# A minibinder at the helix and strand surface of a nucleotidyltransferase domain-containing protein

The binder covers a mixed surface on a nucleotidyltransferase domain-containing protein from Actinomycetota: a helix with exposed hydrophobic side chains, beside strands and loops rich in aspartate. All structures and binding effects described here come from computation, and none is an experimental result.

Target sequence: MEMNSKQVRAALREAGVGVAYLFGSRARADARPDSDVDIGLLLDEPLGLMGELRLATRISEALQVADVDVVDLSRAPLGLRGRVVQEGRLLLDDDPNRRVAFEVRTRMQYFDEHPTLQRLARAHIAHVAERGLNG

Starting binder, 81 residues: MFERFYMRIKEMKEILQSFDEDDVEELLEELDEIADKFFEFVFAIEESEEDEEDAEEYNEMFKAIKKEFKEIFKKVDELMQ

Computed backbone of the complex, before any changes:
């Protein structure tokens, strides 16, 4: 069950992956034993279809689960990236600067596309500045 | 989810077409059959009544299609070795 940290990290590193997340149902508390395993990757260069399938196969063998999917987060839609940042759990973090940059950039892009959140954040910043001036 | 799997089918077909057709003719036929099964599966879901009890059946159908695709992947992977 938790064997995925050592063997899975080895498979990820051999594929050239420095940052990876578990996401989807397995990252939430509602996972079933037959739930899919969804793994998000930060990649400089895409692995391509065959590379992704090879990595998924190696992870499937390591975890002894039939359904493993790997997703290139560096080229994924904002909605998926946002979900991973919000709900995902780190499996591998050999490059913390890259991880933080990805998470910050994703949150900022999500923020820019949701004007309601922008209004709330501006109101909060103005409130904090007002308190500081009165302080 | 379904769009991503369809794109994978298309990408696998492009990979197979980079080989000599005589070497991969059977695999191309198998991939076309998977694509047909996938579209039939998608149409069946869109035409069915929205019934929670059918969700497990649809999950198993899609798993079977993905398993067939994985078998093609294994054969292509060996060709590329």

Binder helix 1 lies against target Leu49 and Met50 and reaches Glu52 and Asp69. Binder helix 3 crosses target Met50, Leu53 and Arg54. Each candidate makes changes to the running best, initially the starting binder, and is compared with it.

## Helix 3 along the target helix

The first candidate, p.Lys63Glu with p.Phe73Leu, is a far poorer predicted binder. It cannot be placed reliably on the target. Leucine offers less surface than the Phe73 ring, which rests against target Met50, Leu53 and Arg54, while glutamate brings negative charge to where Lys63 grazes target Asp34 and Asp67. Either could be responsible.

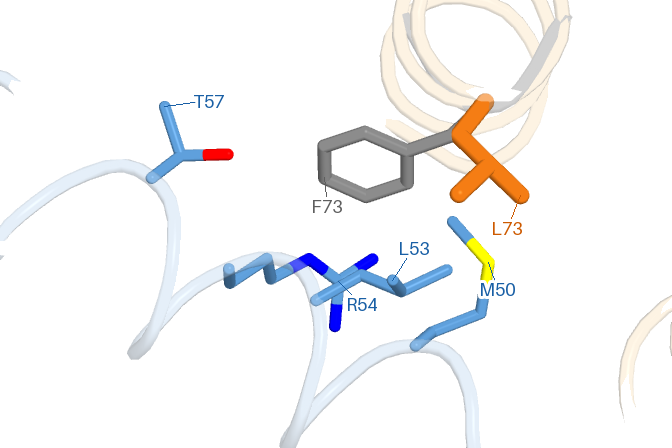
The p.Phe73Leu change overlaid on the earlier pose near target Met50, Leu53 and Arg54, with the old side chain gray, the new one orange and target residues blue. Only one of the repeated predictions is pictured each time, with dashes for its possible hydrogen bonds; the text counts only contacts that most of the models share.

Combining p.Lys63Met with p.Asp77Met is predicted to diminish binding sharply. Again the binder's position is uncertain. Asp77 touches target Met50 and forms a salt bridge with Arg54, a charge pairing that methionine cannot supply, although the change at position 63 may also contribute.

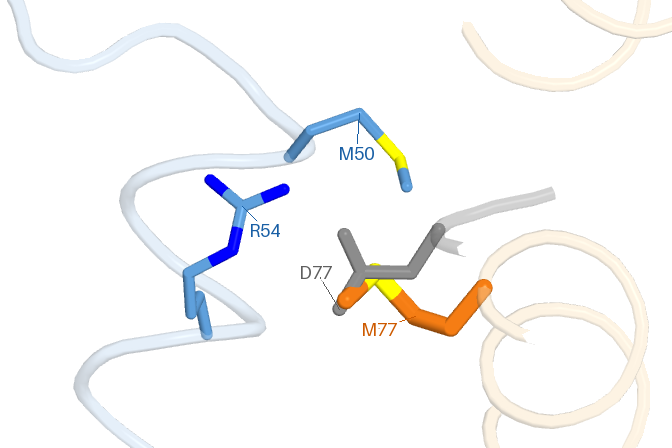
The p.Asp77Met change beside target Met50 and Arg54.

## Helix 1 around target Leu49

The pair p.Arg8His and p.Glu11Asp underperforms in silico. Both new side chains still meet target Leu49, but His8 lacks the salt bridges that arginine makes with target Glu52 and Asp69. Shorter and mostly uncharged, histidine probably suits these acids less well.

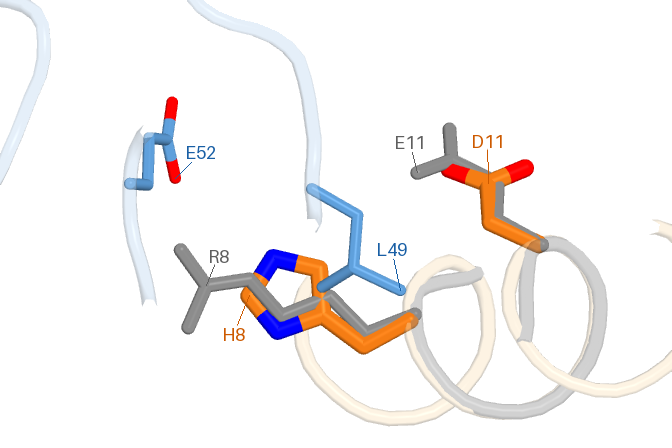
The p.Arg8His and p.Glu11Asp changes near target Leu49 and Glu52, with the old binder overlaid on the new pose.

With p.Glu11Gln and p.Glu30Arg, the candidate is predicted to bind better. It becomes the running best. Gln11 keeps the contact with target Leu49, and position 30, in helix 2, stays out of the interface, so the contacts do not explain the gain. Shedding negative charge may help against an acidic surface.

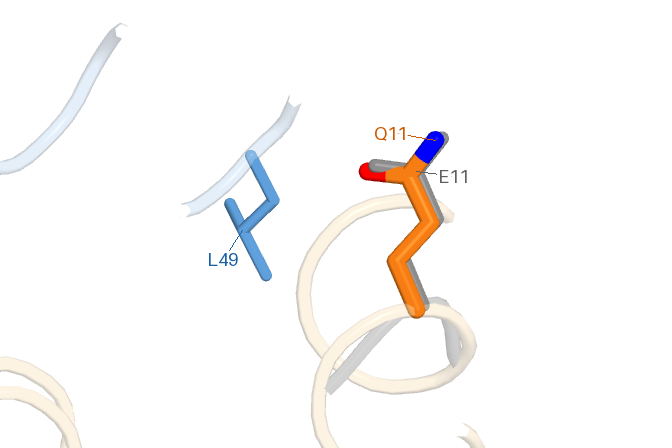
The p.Glu11Gln change next to target Leu49.

Adding p.Arg8Lys and p.Lys74Leu is predicted to boost binding, and both are carried forward. Lys8 retains the target Leu49 contact and Asp69 salt bridge, giving up arginine's links to Glu52 and the Val70 backbone. Leu74 makes no lasting contact. Elsewhere, binder Ile15 reaches target Leu49, binder Phe69 meets target Leu53 and binder Lys66 pairs with target Asp67, suggesting a better overall fit.

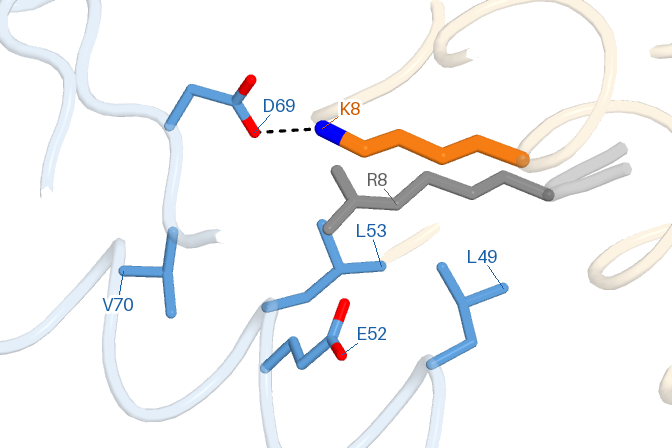
The p.Arg8Lys change among target Leu49, Glu52, Asp69 and Val70.

## The edges of the interface

The candidate with p.Tyr6Arg and p.Asn59Arg outperforms in silico and takes over as the running best. Position 6 does not engage the target before or after. Unlike the asparagine it replaces, Arg59 lies against target Arg32. Arginines can stack, but their like charges make this an uncertain explanation.

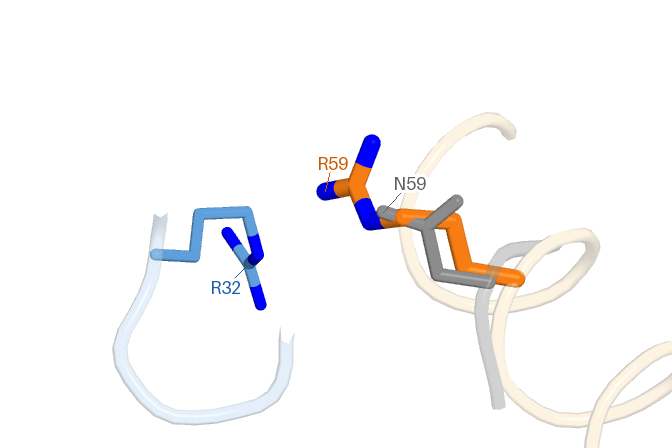
The p.Asn59Arg change beside target Arg32.

Together, p.Val42Ala and p.Met80Gln leave predicted binding about the same and are not kept. Position 42 remains outside the interface. Gln80 preserves methionine's contact with target Met50 and adds a hydrogen bond to Arg54, so this helix end appears to accept a neutral polar residue.

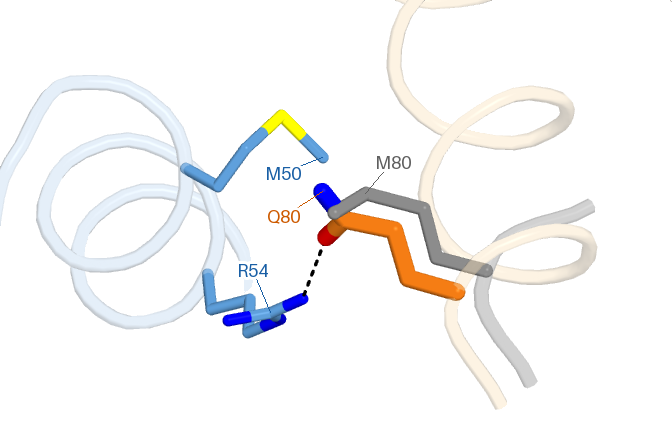
The p.Met80Gln change near target Met50 and Arg54.

## The target's strands and the Met50 patch

A candidate carrying p.Arg4Lys and p.Phe73Tyr is predicted to bind much worse. Lys4 reproduces arginine's salt bridge to target Asp69 and contact with Val71. Tyr73 keeps the ring's contacts and adds a hydrogen bond to the target Arg54 backbone, but binder Asp77 no longer nestles against Met50 and Arg54. The added hydroxyl may disturb a close fit.

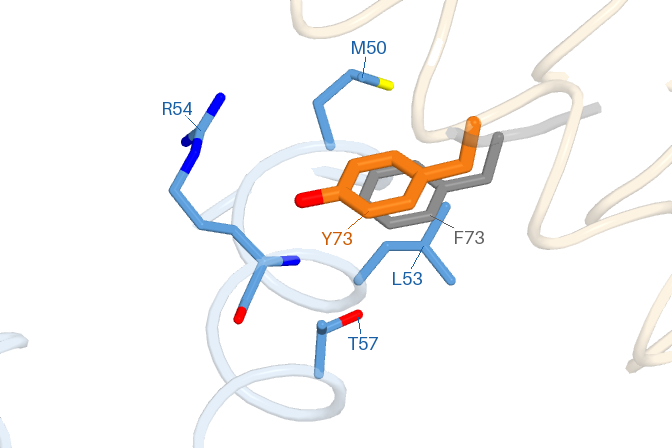
The p.Phe73Tyr change against target Met50, Leu53, Arg54 and Thr57.

Introducing p.Arg4Glu and p.Lys63Phe gives a much poorer predicted binder. Glu4 loses the bridge to target Asp69 and only brushes Val71. Phe63 trades the running best's salt bridge with target Asp34 for contact with Ala66 and Asp67. Charge reversal beside Asp69 is a plausible cause, and a new bridge from binder Lys66 to that acid does not compensate.

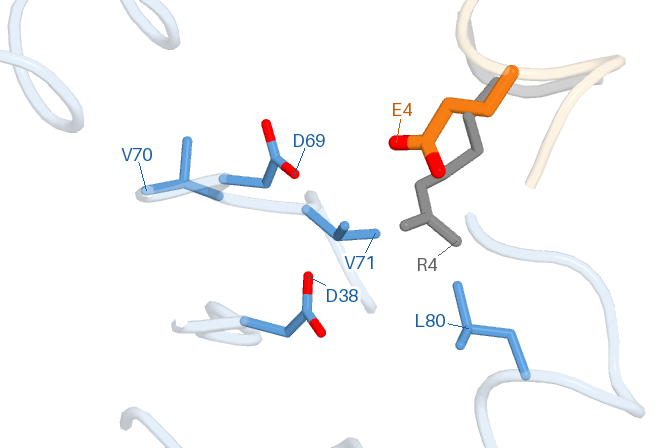
The p.Arg4Glu change near target Asp38, Asp69 and Val71.

The changes p.Met61Gln and p.Val76Thr perform about equally with the running best in silico, which therefore stands. Position 61 stays clear of the target, and threonine, shaped much like valine, maintains the contact with target Met50. Binder Lys63 now lies near the like-charged target Arg32, without evident cost.

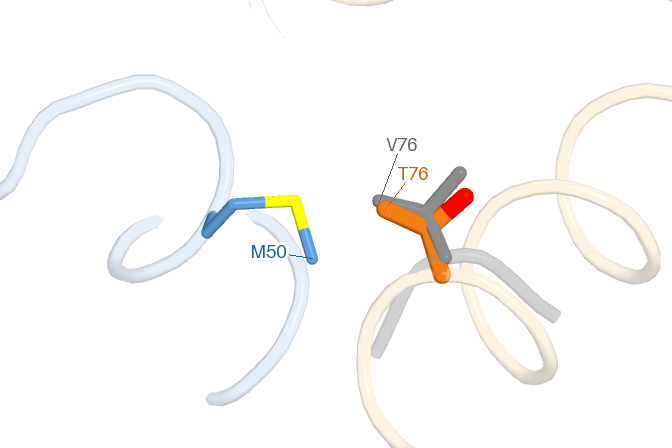
The p.Val76Thr change next to target Met50.

Pairing p.Arg4Tyr with p.Asp77Ser is predicted to diminish binding. Tyr4 hydrogen-bonds to target Glu52 and the Asp72 backbone and touches Val71 and Ala76, while binder Met1 settles against target Phe23, Asp69 and Val71. However, Tyr4 lacks the Asp69 salt bridge, and Ser77 loses the one to Arg54 and scarcely reaches Met50. The new contacts apparently fail to replace these charge pairs.

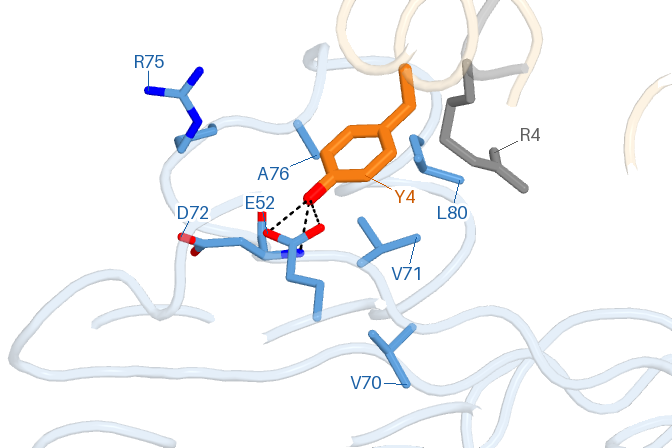
The p.Arg4Tyr change among target Glu52, Val71, Asp72 and Ala76.

## The acidic loops and the hydrophobic center

With p.Glu60Lys and p.Lys63His, predicted binding is essentially unchanged, and neither is retained. Glu60 sits near the like-charged target Asp34, whereas Lys60 makes no persistent contact. His63 exchanges the Asp34 bridge for a hydrogen bond to target Asp67. Binder Arg59 now pairs with Asp34, which may offset the loss.

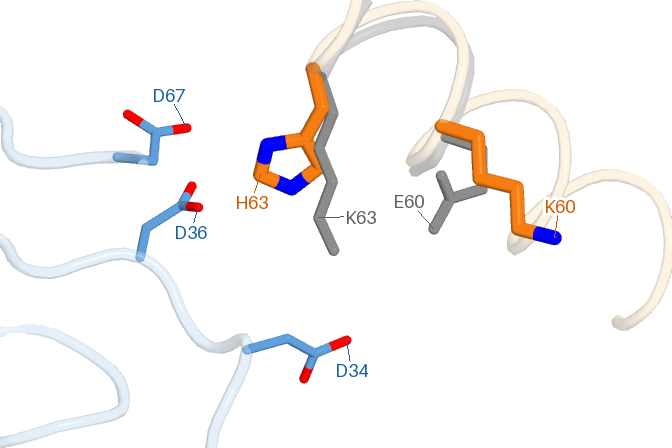
The p.Lys63His and p.Glu60Lys changes near target Asp34, Asp36 and Asp67.

The combination of p.Lys8Gly and p.Met12Arg underperforms severely in silico. No dependable binding arrangement emerges. Glycine removes the side chain spanning target Leu49 and Asp69 and tends to weaken helices, while arginine puts a charge where Met12 covers target Leu49 and Met50. Either could unseat helix 1.

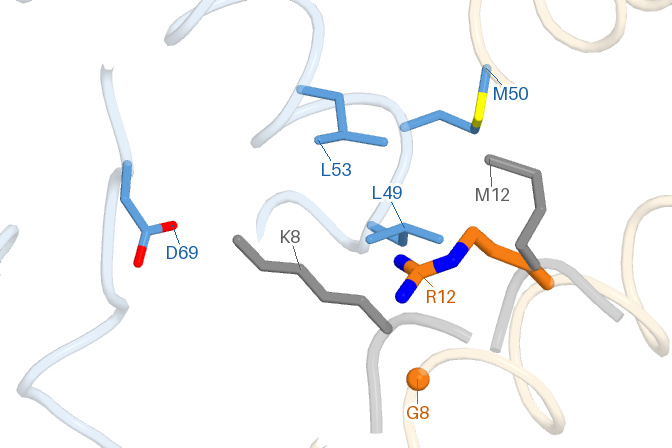
The p.Met12Arg and p.Lys8Gly changes overlaid on the earlier pose near target Leu49, Met50 and Asp69.

Making p.Phe69Trp and p.Met80Lys together yields a far poorer predicted binder. Its placement is unresolved. Tryptophan may be too bulky where Phe69 meets target Leu53. Lys80 would bring positive charge near target Arg54, which the tolerated glutamine does not.

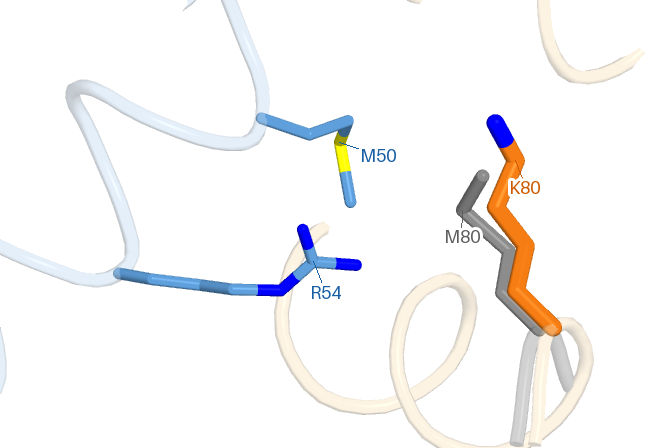
The p.Met80Lys change beside target Met50 and Arg54.

The candidate bearing p.Lys66Leu and p.Asp77Asn is predicted to bind far worse. Leu66 abandons the salt bridge that lysine makes with target Asp36 in the running best. Asn77 still touches target Met50 and Arg54, but a hydrogen bond replaces its salt bridge. With shape largely preserved at position 77, lost charge at one or both sites is the likely cause.

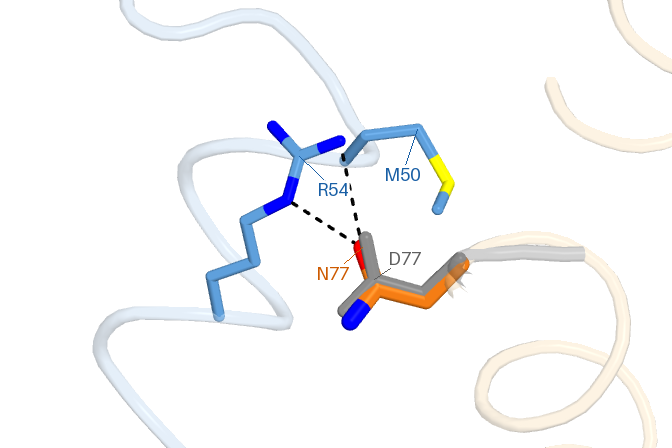
The p.Asp77Asn change against target Met50 and Arg54.

Predicted binding holds roughly steady with p.Tyr58His and p.Lys63Ala, so the running best remains. Neither new side chain engages the target, and binder Arg4 gains a hydrogen bond to the target Val70 backbone. The bridge from Lys63 to target Asp34 thus seems dispensable.

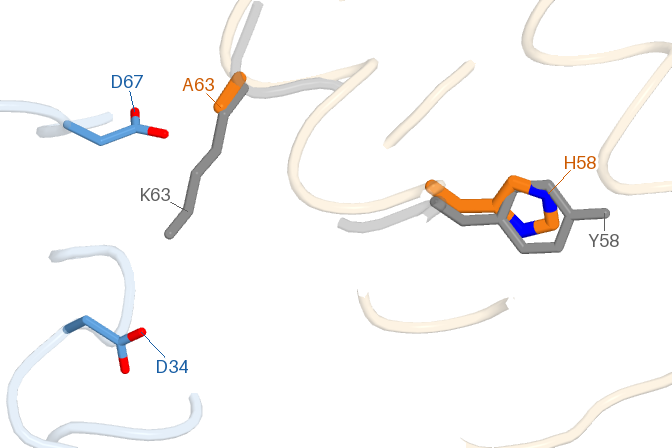
The p.Lys63Ala and p.Tyr58His changes near target Asp34 and Asp67.

## Helix 3 from target Arg32 to Arg54

Together, p.Glu56Arg and p.Phe73Val are predicted to diminish binding greatly. The complex cannot be modelled with confidence. Arg56 replaces an acid paired with target Arg32 and may repel it, while valine is probably too small to cover target Met50, Leu53 and Arg54 as phenylalanine does.

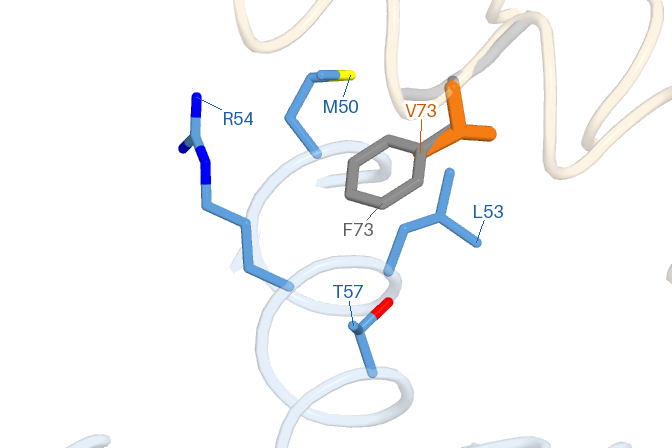
The p.Phe73Val change overlaid on the earlier pose near target Met50, Leu53 and Arg54.

The pair p.Arg59Gln and p.Phe73Trp underperforms by a wide margin in silico. Gln59 loses touch with target Arg32. Trp73 keeps phenylalanine's partners and extends to target Thr57, so broader contact does not ensure a better prediction. The larger ring may fit poorly, though its effect is not isolated.

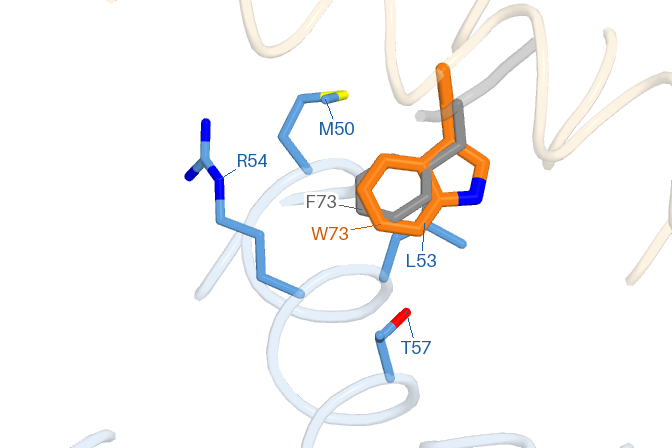
The p.Phe73Trp change against target Met50, Leu53, Arg54 and Thr57.

A candidate with p.Lys63Tyr and p.Phe73Ala is a much poorer predicted binder. Tyr63 leaves target Asp34 for Ala66 and Asp67, and Ala73 only skims target Met50 and Leu53, losing Arg54. Because the Asp34 bridge seems expendable, the missing ring at position 73 is the stronger suspect, although bulk at position 63 could also hurt.

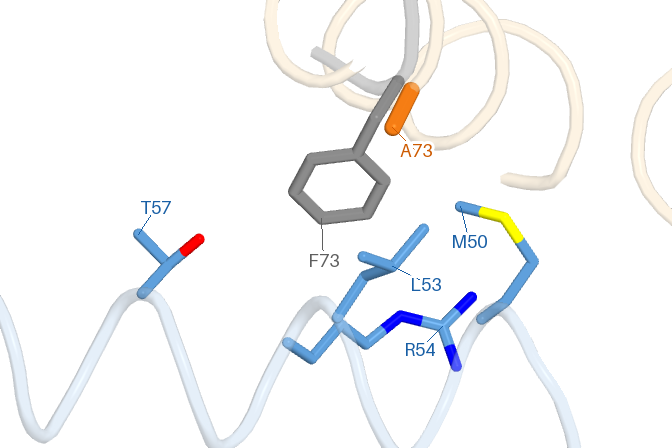
The p.Phe73Ala change near target Met50, Leu53 and Arg54.

## The complete interface

The best design overall carries p.Tyr6Arg, p.Arg8Lys, p.Glu11Gln, p.Glu30Arg, p.Asn59Arg and p.Lys74Leu. It is predicted to bind far better than the starting binder, and its interface is modelled with confidence.

Final sequence: MFERFRMKIKQMKEILQSFDEDDVEELLERLDEIADKFFEFVFAIEESEEDEEDAEEYREMFKAIKKEFKEIFLKVDELMQ

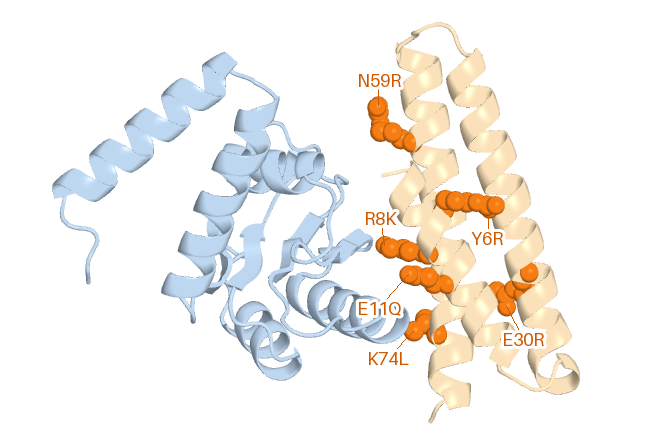
The final complex, with the target pale blue, the binder pale orange and side chains that differ from the start as orange spheres.

Since changes come in pairs, individual preferences are inferences. The predictions favor covering target Leu49, Met50 and Leu53 with hydrophobic side chains, here binder Met12, Ile15, Phe69 and especially Phe73. Every candidate that replaces Phe73, whether with something smaller, larger or more polar, is predicted to bind far worse.

Around this center, the predictions favor complementary charges: binder Arg4 and Lys8 facing target Asp69, Asp77 facing target Arg54, and possibly Lys66 and Glu56 facing target Asp36 and Arg32. Binder positions 76 and 80 accept neutral polar residues, and position 63 accepts alanine or histidine. The modelled results argue against neutralizing position 77, shortening position 8, placing an acid at position 4, adding positive charge at positions 12 or 80, and enlarging the rings at positions 69 and 73.